Scientist: The target is the aerobic class I fumarate hydratase from Bacillota.

Target sequence: MDYRLCVPVPQSDLAMLRAGDVVRLSGTIYTARDAAHARFAALLQNGEPLPVPKGACIYYAGPCPAAPGEVIGPCGPTTSKRMDAYTPALIDYGIRQLIGKGARAAAVNEAMRGRAVHFSATGGAGMLYASRITQCELVAFEDLGAEAVYRLTVEEFPVVVSFDLAGRDIYQRG

Starting binder: MSEEEIERALIRSMAGQLEEARRNPDDPEVILINRAIFRVLKEEVIRRIRENGVNRDPEEEAEEIDRAFEELFRRHQR

In silico complex, binder last:
Amino acid sequence: MDYRLCVPVPQSDLAMLRAGDVVRLSGTIYTARDAAHARFAALLQNGEPLPVPKGACIYYAGPCPAAPGEVIGPCGPTTSKRMDAYTPALIDYGIRQLIGKGARAAAVNEAMRGRAVHFSATGGAGMLYASRITQCELVAFEDLGAEAVYRLTVEEFPVVVSFDLAGRDIYQRG
Amino acid sequence: MSEEEIERALIRSMAGQLEEARRNPDDPEVILINRAIFRVLKEEVIRRIRENGVNRDPEEEAEEIDRAFEELFRRHQR
């Protein structure tokens, strides 16, 4: 199926998605990769609030600097499994949509089942993704530079459902 | 970037995706994800070229890359 959905995606809309579906997301997503996730882990350990809201969509990316007059530079995903160690705690916190690429560890898949959907993007389409980002705002961890947490406003940002709420996984057939 | 430069960069992205597919024809990522995103990428390239109304050579190049990409997937499914 091919859907146009708001992001953050309500649980009722997430429940209709199946692995292999194409989704064009419009709304708000947050960038975070390795260094930002380590900061999230420290905040959670200390009982401190995260700079991303419950229900949010996290995009595993560190945007390139924008050229003059552009909102953002090329913005493709990093490999999702680099965040595997952090992800179950973020799902417990309330993250419900994840955008990256590649398969996840079994423990992450178990944490996602019934709660969160993983979407996959492709690393070669960074210019396409940049063209669908209409706003980019620094939110947290300014000292991390490109790996800081940015809030992105997106319009018809194309992804593929790679792990759905029923636990169907395009990287594991059957 | 000028509109022409953006169009060229997107066409280069299409060509890069084709080359990845040629190297990895059995990869589930290539079969499902890259093909789906490639189609969106092609839609965007064609839209920009037609909206600018200036040059058909880039549109022809994008269509040629698309034909090669789809033929690769057709052969894979035999």

All structures and outcomes here are computed predictions, and no binding has been measured.

What does Met14→Tyr in the binder's first helix do?

Colleague: Predicted affinity decreases. Neither side chain makes lasting contact with the target, so the contacts don't explain the loss. The starting design remains the baseline.

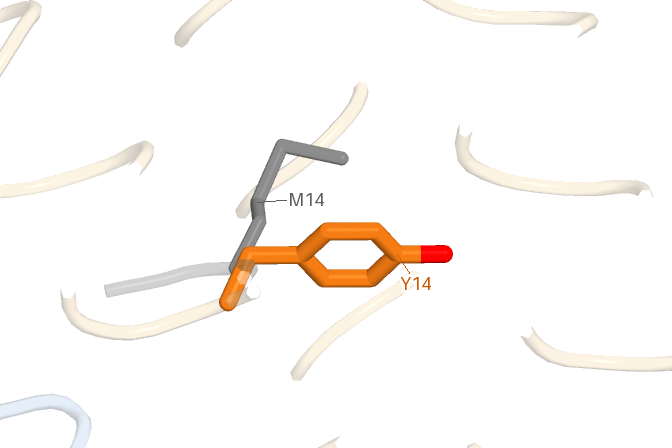
Met14→Tyr, with no target residue near enough to draw; close-ups show old side chains in gray, new ones in orange and target residues in blue. The close-ups each come from a single predicted structure, whose polar contacts are dashed; the discussion ignores those that don't recur across predictions.

Scientist: What about Pro28→Ile/Ile37→Leu in the second helix?

Colleague: That design is expected to be a much weaker binder, and it cannot be placed reliably on the target. Pro28 has no steady contact, while Ile37 rests against the target's Thr122 and Pro158. Leucine's different branching might fit poorly there, or losing proline might alter the helix, but the two effects can't be separated.

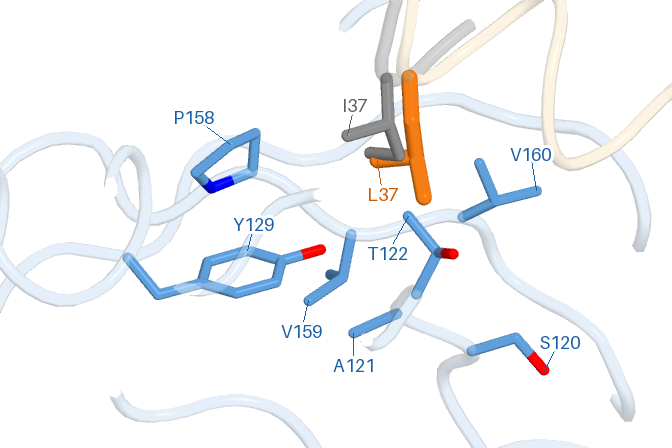
Ile37→Leu near the target's Thr122, Pro158 and Val160.

Scientist: And Ile33→Val, in the same helix?

Colleague: Predicted affinity increases greatly. Ile33 touches the target's Ser120, Val160, Ile170 and Tyr171. Valine, one carbon smaller, keeps the first two, gives up the others and adds Ala121, while the binder's Glu29 gains a hydrogen bond to the target's Tyr171. The smaller side chain may let the helix settle more snugly. This becomes the baseline.

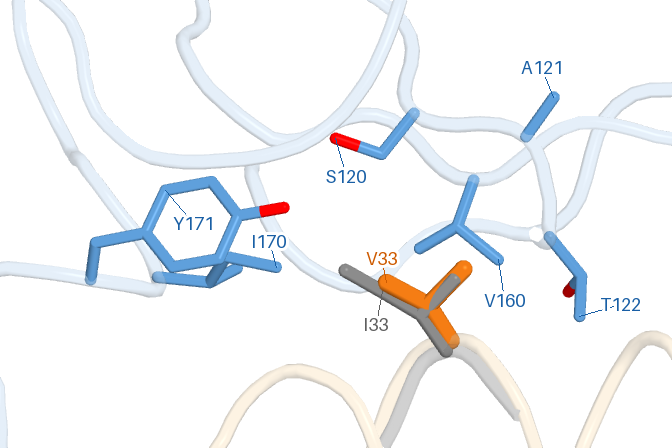
Ile33→Val among the target's Ser120, Ala121, Val160, Ile170 and Tyr171.

Scientist: With Val33 in place, how does Gln17→Glu/Leu32→Glu fare?

Colleague: Predicted affinity falls sharply, and the binder's position becomes uncertain. In the baseline, Gln17 in the first helix hydrogen-bonds to the backbone of the target's Gly123, and Leu32 lies against the target's Ile170. Both replacements put negative charge beside uncharged partners, so either could be responsible.

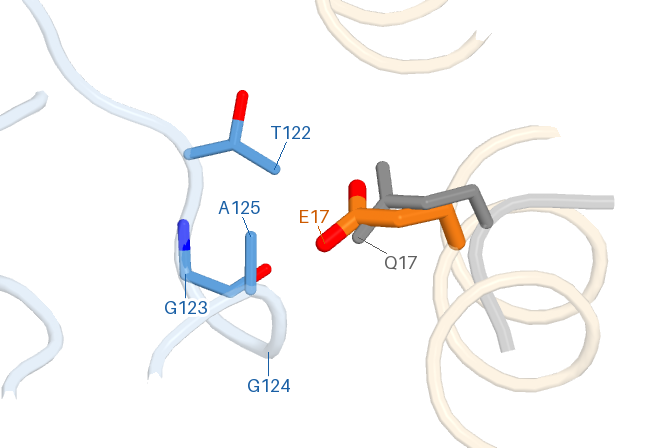
Gln17→Glu beside the target's Thr122, Gly123 and Gly124, with the variant laid onto the baseline's pose.

Scientist: What happens with Ala36→Arg in the second helix?

Colleague: A far weaker binder is expected, with no dependable placement. Ala36 only grazes the target's Val22 and Val160. A long, charged side chain probably suits that small hydrophobic space poorly.

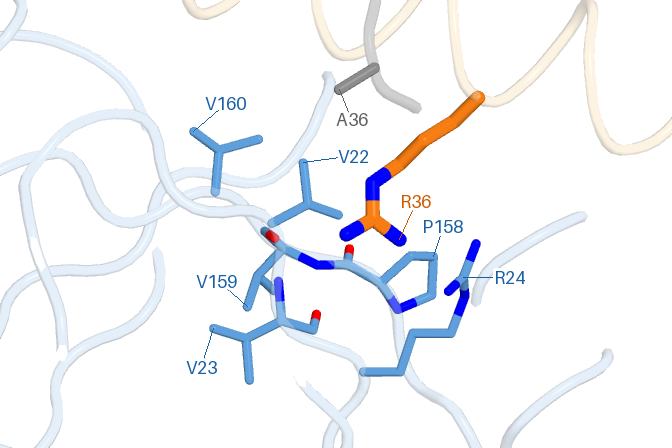
Ala36→Arg near the target's Val22 and Val160, with the variant laid onto the baseline's pose.

Scientist: And Met14→Tyr/Gln17→Glu together?

Colleague: Predicted affinity decreases steeply. Tyr14 again stays clear of the target. Glu17 trades glutamine's bond to the target's Gly123 for hydrogen bonds to Thr122 and the Gly124 backbone, and also nestles against Gly124. Those bonds may not repay the cost of drawing a charge out of water, though this pair doesn't isolate either replacement.

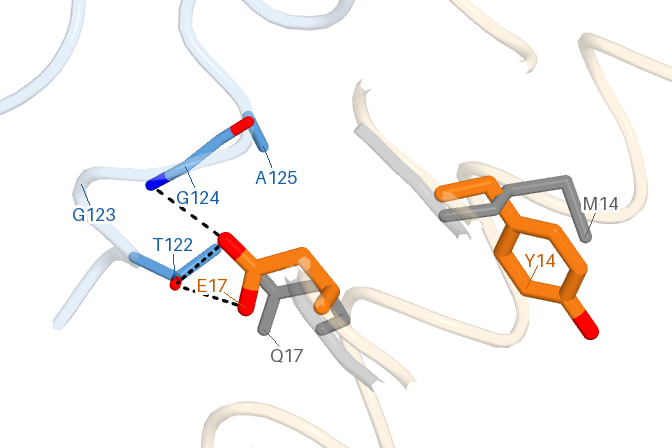
Met14→Tyr/Gln17→Glu, with the target's Thr122, Gly123, Gly124 and Ala125.

Scientist: What does Glu29→Gly do, early in the second helix?

Colleague: It gives a large decrease in predicted affinity. Glu29 both leans on the target's Tyr171 and hydrogen-bonds to it, whereas glycine only brushes that residue and Ile170. The binder's Leu32 also loses its contact with Ile170. Removing the side chain seems to loosen this end of the interface, and glycine's flexibility may unsettle the helix too.

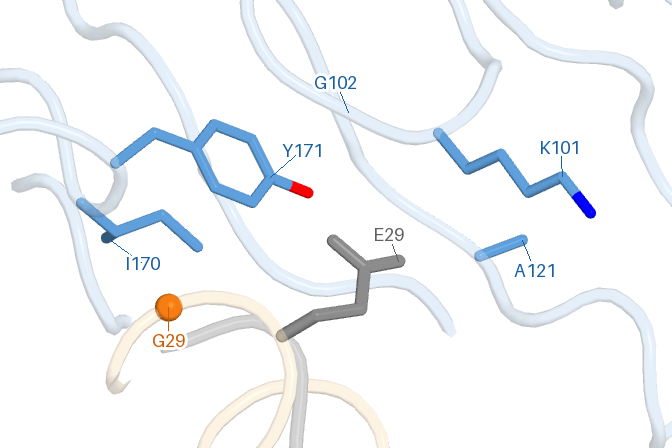
Glu29→Gly near the target's Ile170 and Tyr171.

Scientist: What about Gln17→Glu on its own?

Colleague: The design is expected to be a much weaker binder, and its pose is unreliable. So this replacement alone is enough for a loss like those of both pairs containing it. Glutamate is about glutamine's size, but it is charged and cannot normally donate a hydrogen bond. The target's loop around Gly123 appears to prefer the neutral amide.

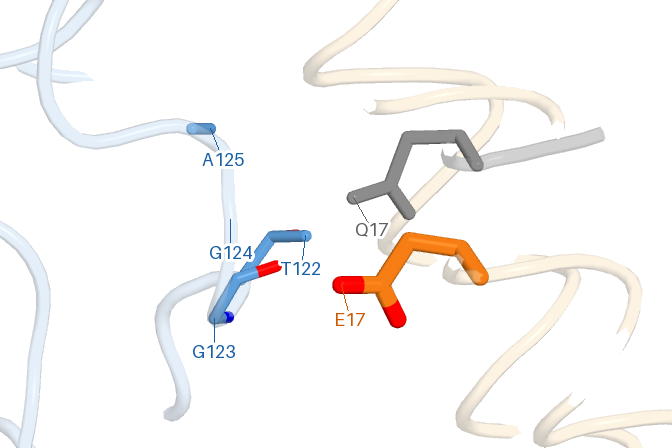
Gln17→Glu alone beside the target's Thr122, Gly123 and Gly124, with the variant laid onto the baseline's pose.

Scientist: How does Met14→Tyr/Ala36→Arg turn out?

Colleague: Predicted affinity drops a long way. Tyr14 still has no steady partner. Arg36 now lies against the target's Val22 and Val160 and hydrogen-bonds to its Gly20 backbone, while the binder's Ile37 also reaches Val160. Added contacts need not help, and as with Arg36 alone, bulk and charge beside the valines may be the problem.

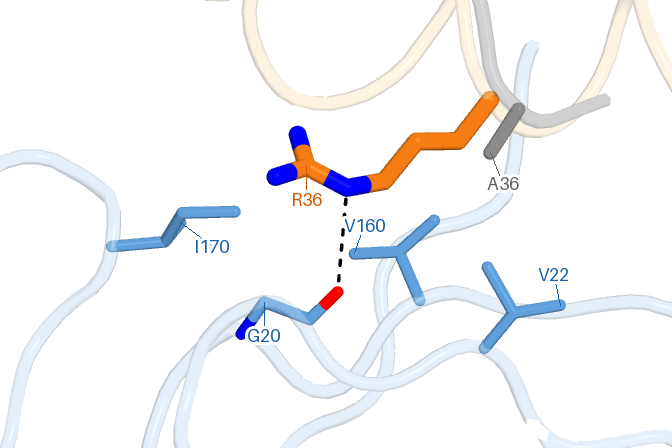
Ala36→Arg with the target's Gly20, Val22 and Val160.

Scientist: And Glu44→Asp, farther along the second helix?

Colleague: Predicted affinity is much lower. Glu44 rests on the target's Leu128 and forms a salt bridge with its Arg132. The shorter aspartate pairs with both Arg132 and Arg24 of the target but loses Leu128.

Elsewhere, the binder's Gln17, Glu29 and Ile37 pick up the target's Gly124, Lys101 and Val160, respectively. Meanwhile the binder's Met1 loses its backbone hydrogen bond to the target's Glu70, and its Leu10 leaves the target's Met127. The binder seems to shift, which suggests that reach matters here as well as charge.

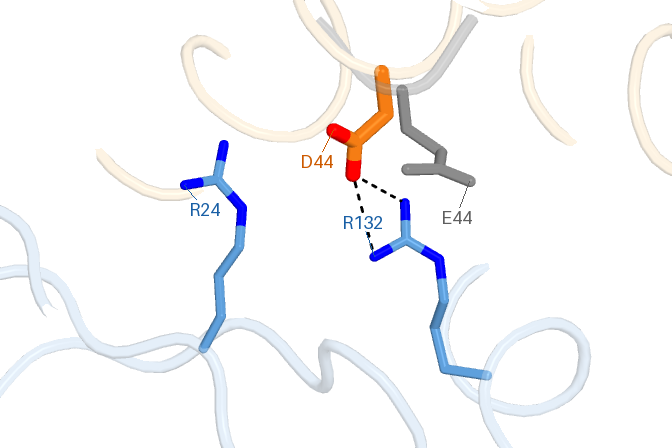
Glu44→Asp with the target's Arg24 and Arg132, with the baseline binder laid onto the new pose.

Scientist: What comes of Leu10→Lys/Arg48→Ala?

Colleague: A much weaker binder is predicted, with no trustworthy pose. Leu10, in the first helix, sits against the target's Met127 and Leu128, while Arg48, in the second, only skims the target's Ser131. Putting a charge on that hydrophobic patch is the likelier cause, but neither replacement is seen alone.

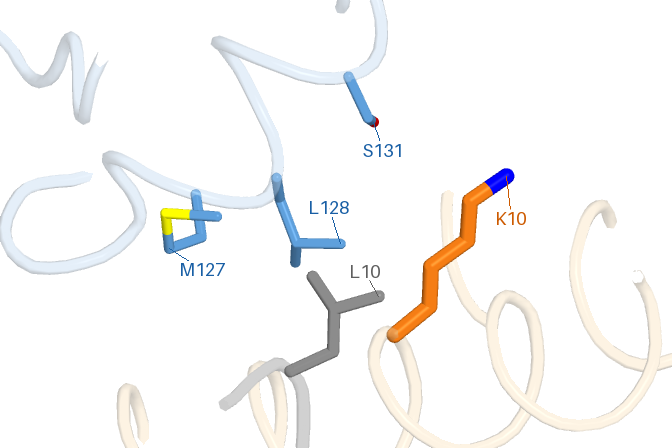
Leu10→Lys near the target's Met127, Leu128 and Ser131.

Scientist: And Leu41→Gln in the second helix?

Colleague: Predicted affinity decreases. Both side chains touch the target's Leu128, so the contact survives. A polar amide is presumably a poorer partner for it than another leucine.

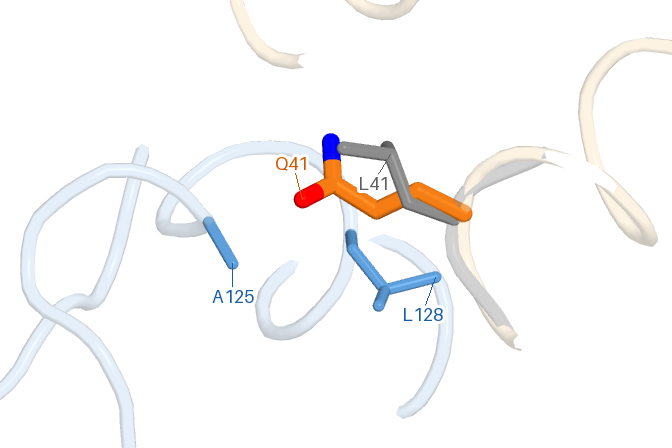
Leu41→Gln near the target's Ala125 and Leu128.

Scientist: What about Val40→Ala/Glu43→Ile, in that helix too?

Colleague: It is expected to bind far more weakly, and its position on the target is unclear. Val40 spans the target's Leu128 and Pro158, and alanine could leave a gap there. Glu43 only grazes the target's Arg24 in this baseline, but isoleucine removes any charge attraction. Either change could account for the loss.

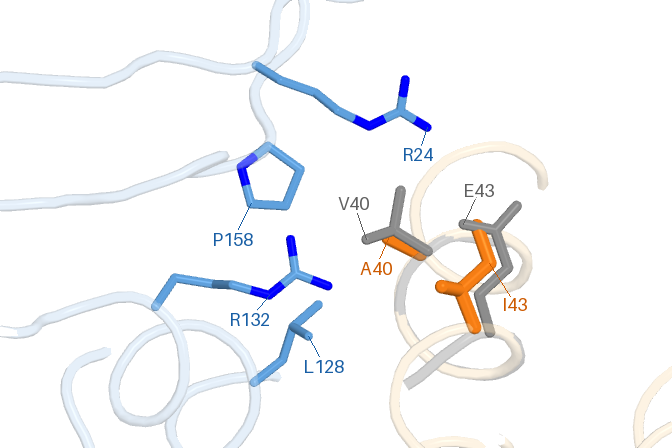
Val40→Ala/Glu43→Ile near the target's Arg24, Leu128, Arg132 and Pro158, with the variant laid onto the baseline's pose.

Scientist: How does Asn24→Arg/Leu72→Ala do?

Colleague: Predicted affinity increases, and both replacements join the baseline. The binder's position 24 is in a loop and position 72 is in its third helix, and neither holds a target contact before or after. The binder's Ile37 even loses a contact with the target's Val159. The contacts don't explain the gain, and neither replacement can be credited alone.

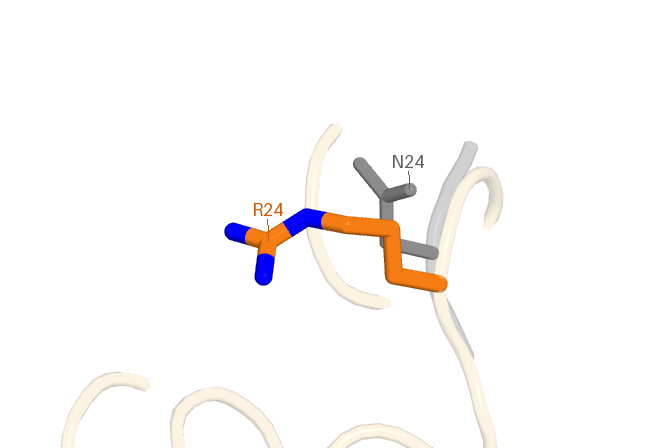
The binder's Asn24→Arg, with no target residue near enough to draw.

Scientist: And Glu44→Val on that baseline?

Colleague: Predicted affinity decreases greatly, leaving no reliable pose. Valine cannot form glutamate's salt bridge to the target's Arg132, and it may be too short to reach Leu128. Together with the aspartate result, this suggests the position needs both length and negative charge.

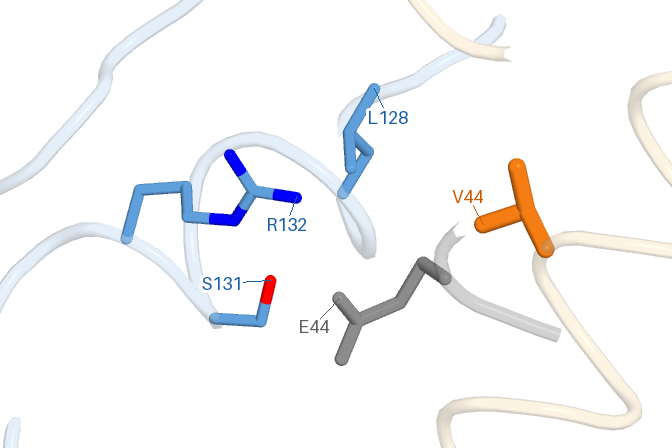
Glu44→Val near the target's Leu128, Ser131 and Arg132.

Scientist: Which design comes out best overall?

Colleague: The one carrying Asn24→Arg/Ile33→Val/Leu72→Ala. It is expected to be a much stronger binder than the starting design, and its interface is predicted with confidence.

Its sequence is: MSEEEIERALIRSMAGQLEEARRRPDDPEVILVNRAIFRVLKEEVIRRIRENGVNRDPEEEAEEIDRAFEEAFRRHQR

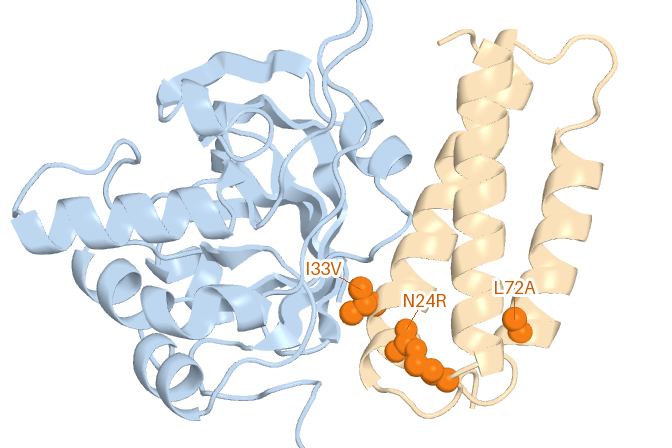
The final complex, with the target in pale blue, the binder in pale orange and side chains that differ from the start as orange spheres.

Scientist: So what does this target want from a binder?

Colleague: The predictions favor a closely fitted hydrophobic face, mostly on the second helix. The binder's Val33 suits the target's Ser120, Ala121 and Val160 better than isoleucine does, and Leu41 suits the target's Leu128 better than glutamine. The binder's Met1, Ala9 and Leu10 cover the target's Met127, while its Leu32 meets Ile170, its Ile37 meets Thr122 and Pro158, and its Val40 meets Leu128 and Pro158. These look worth keeping, though none is changed on its own.

Around that face, the predictions favor polar groups with the proper reach. The binder's Glu29 bonds to the target's Tyr171, its Ser13 to the Gly124 backbone, its Glu43 to Arg24, and its Glu44 to Arg132 while also touching Leu128.

On the binder, they favor keeping position 17 neutral and position 36 small. They disfavor tyrosine at 14, glycine at 29 and shorter side chains at 44, even when the shorter one offers an extra salt bridge.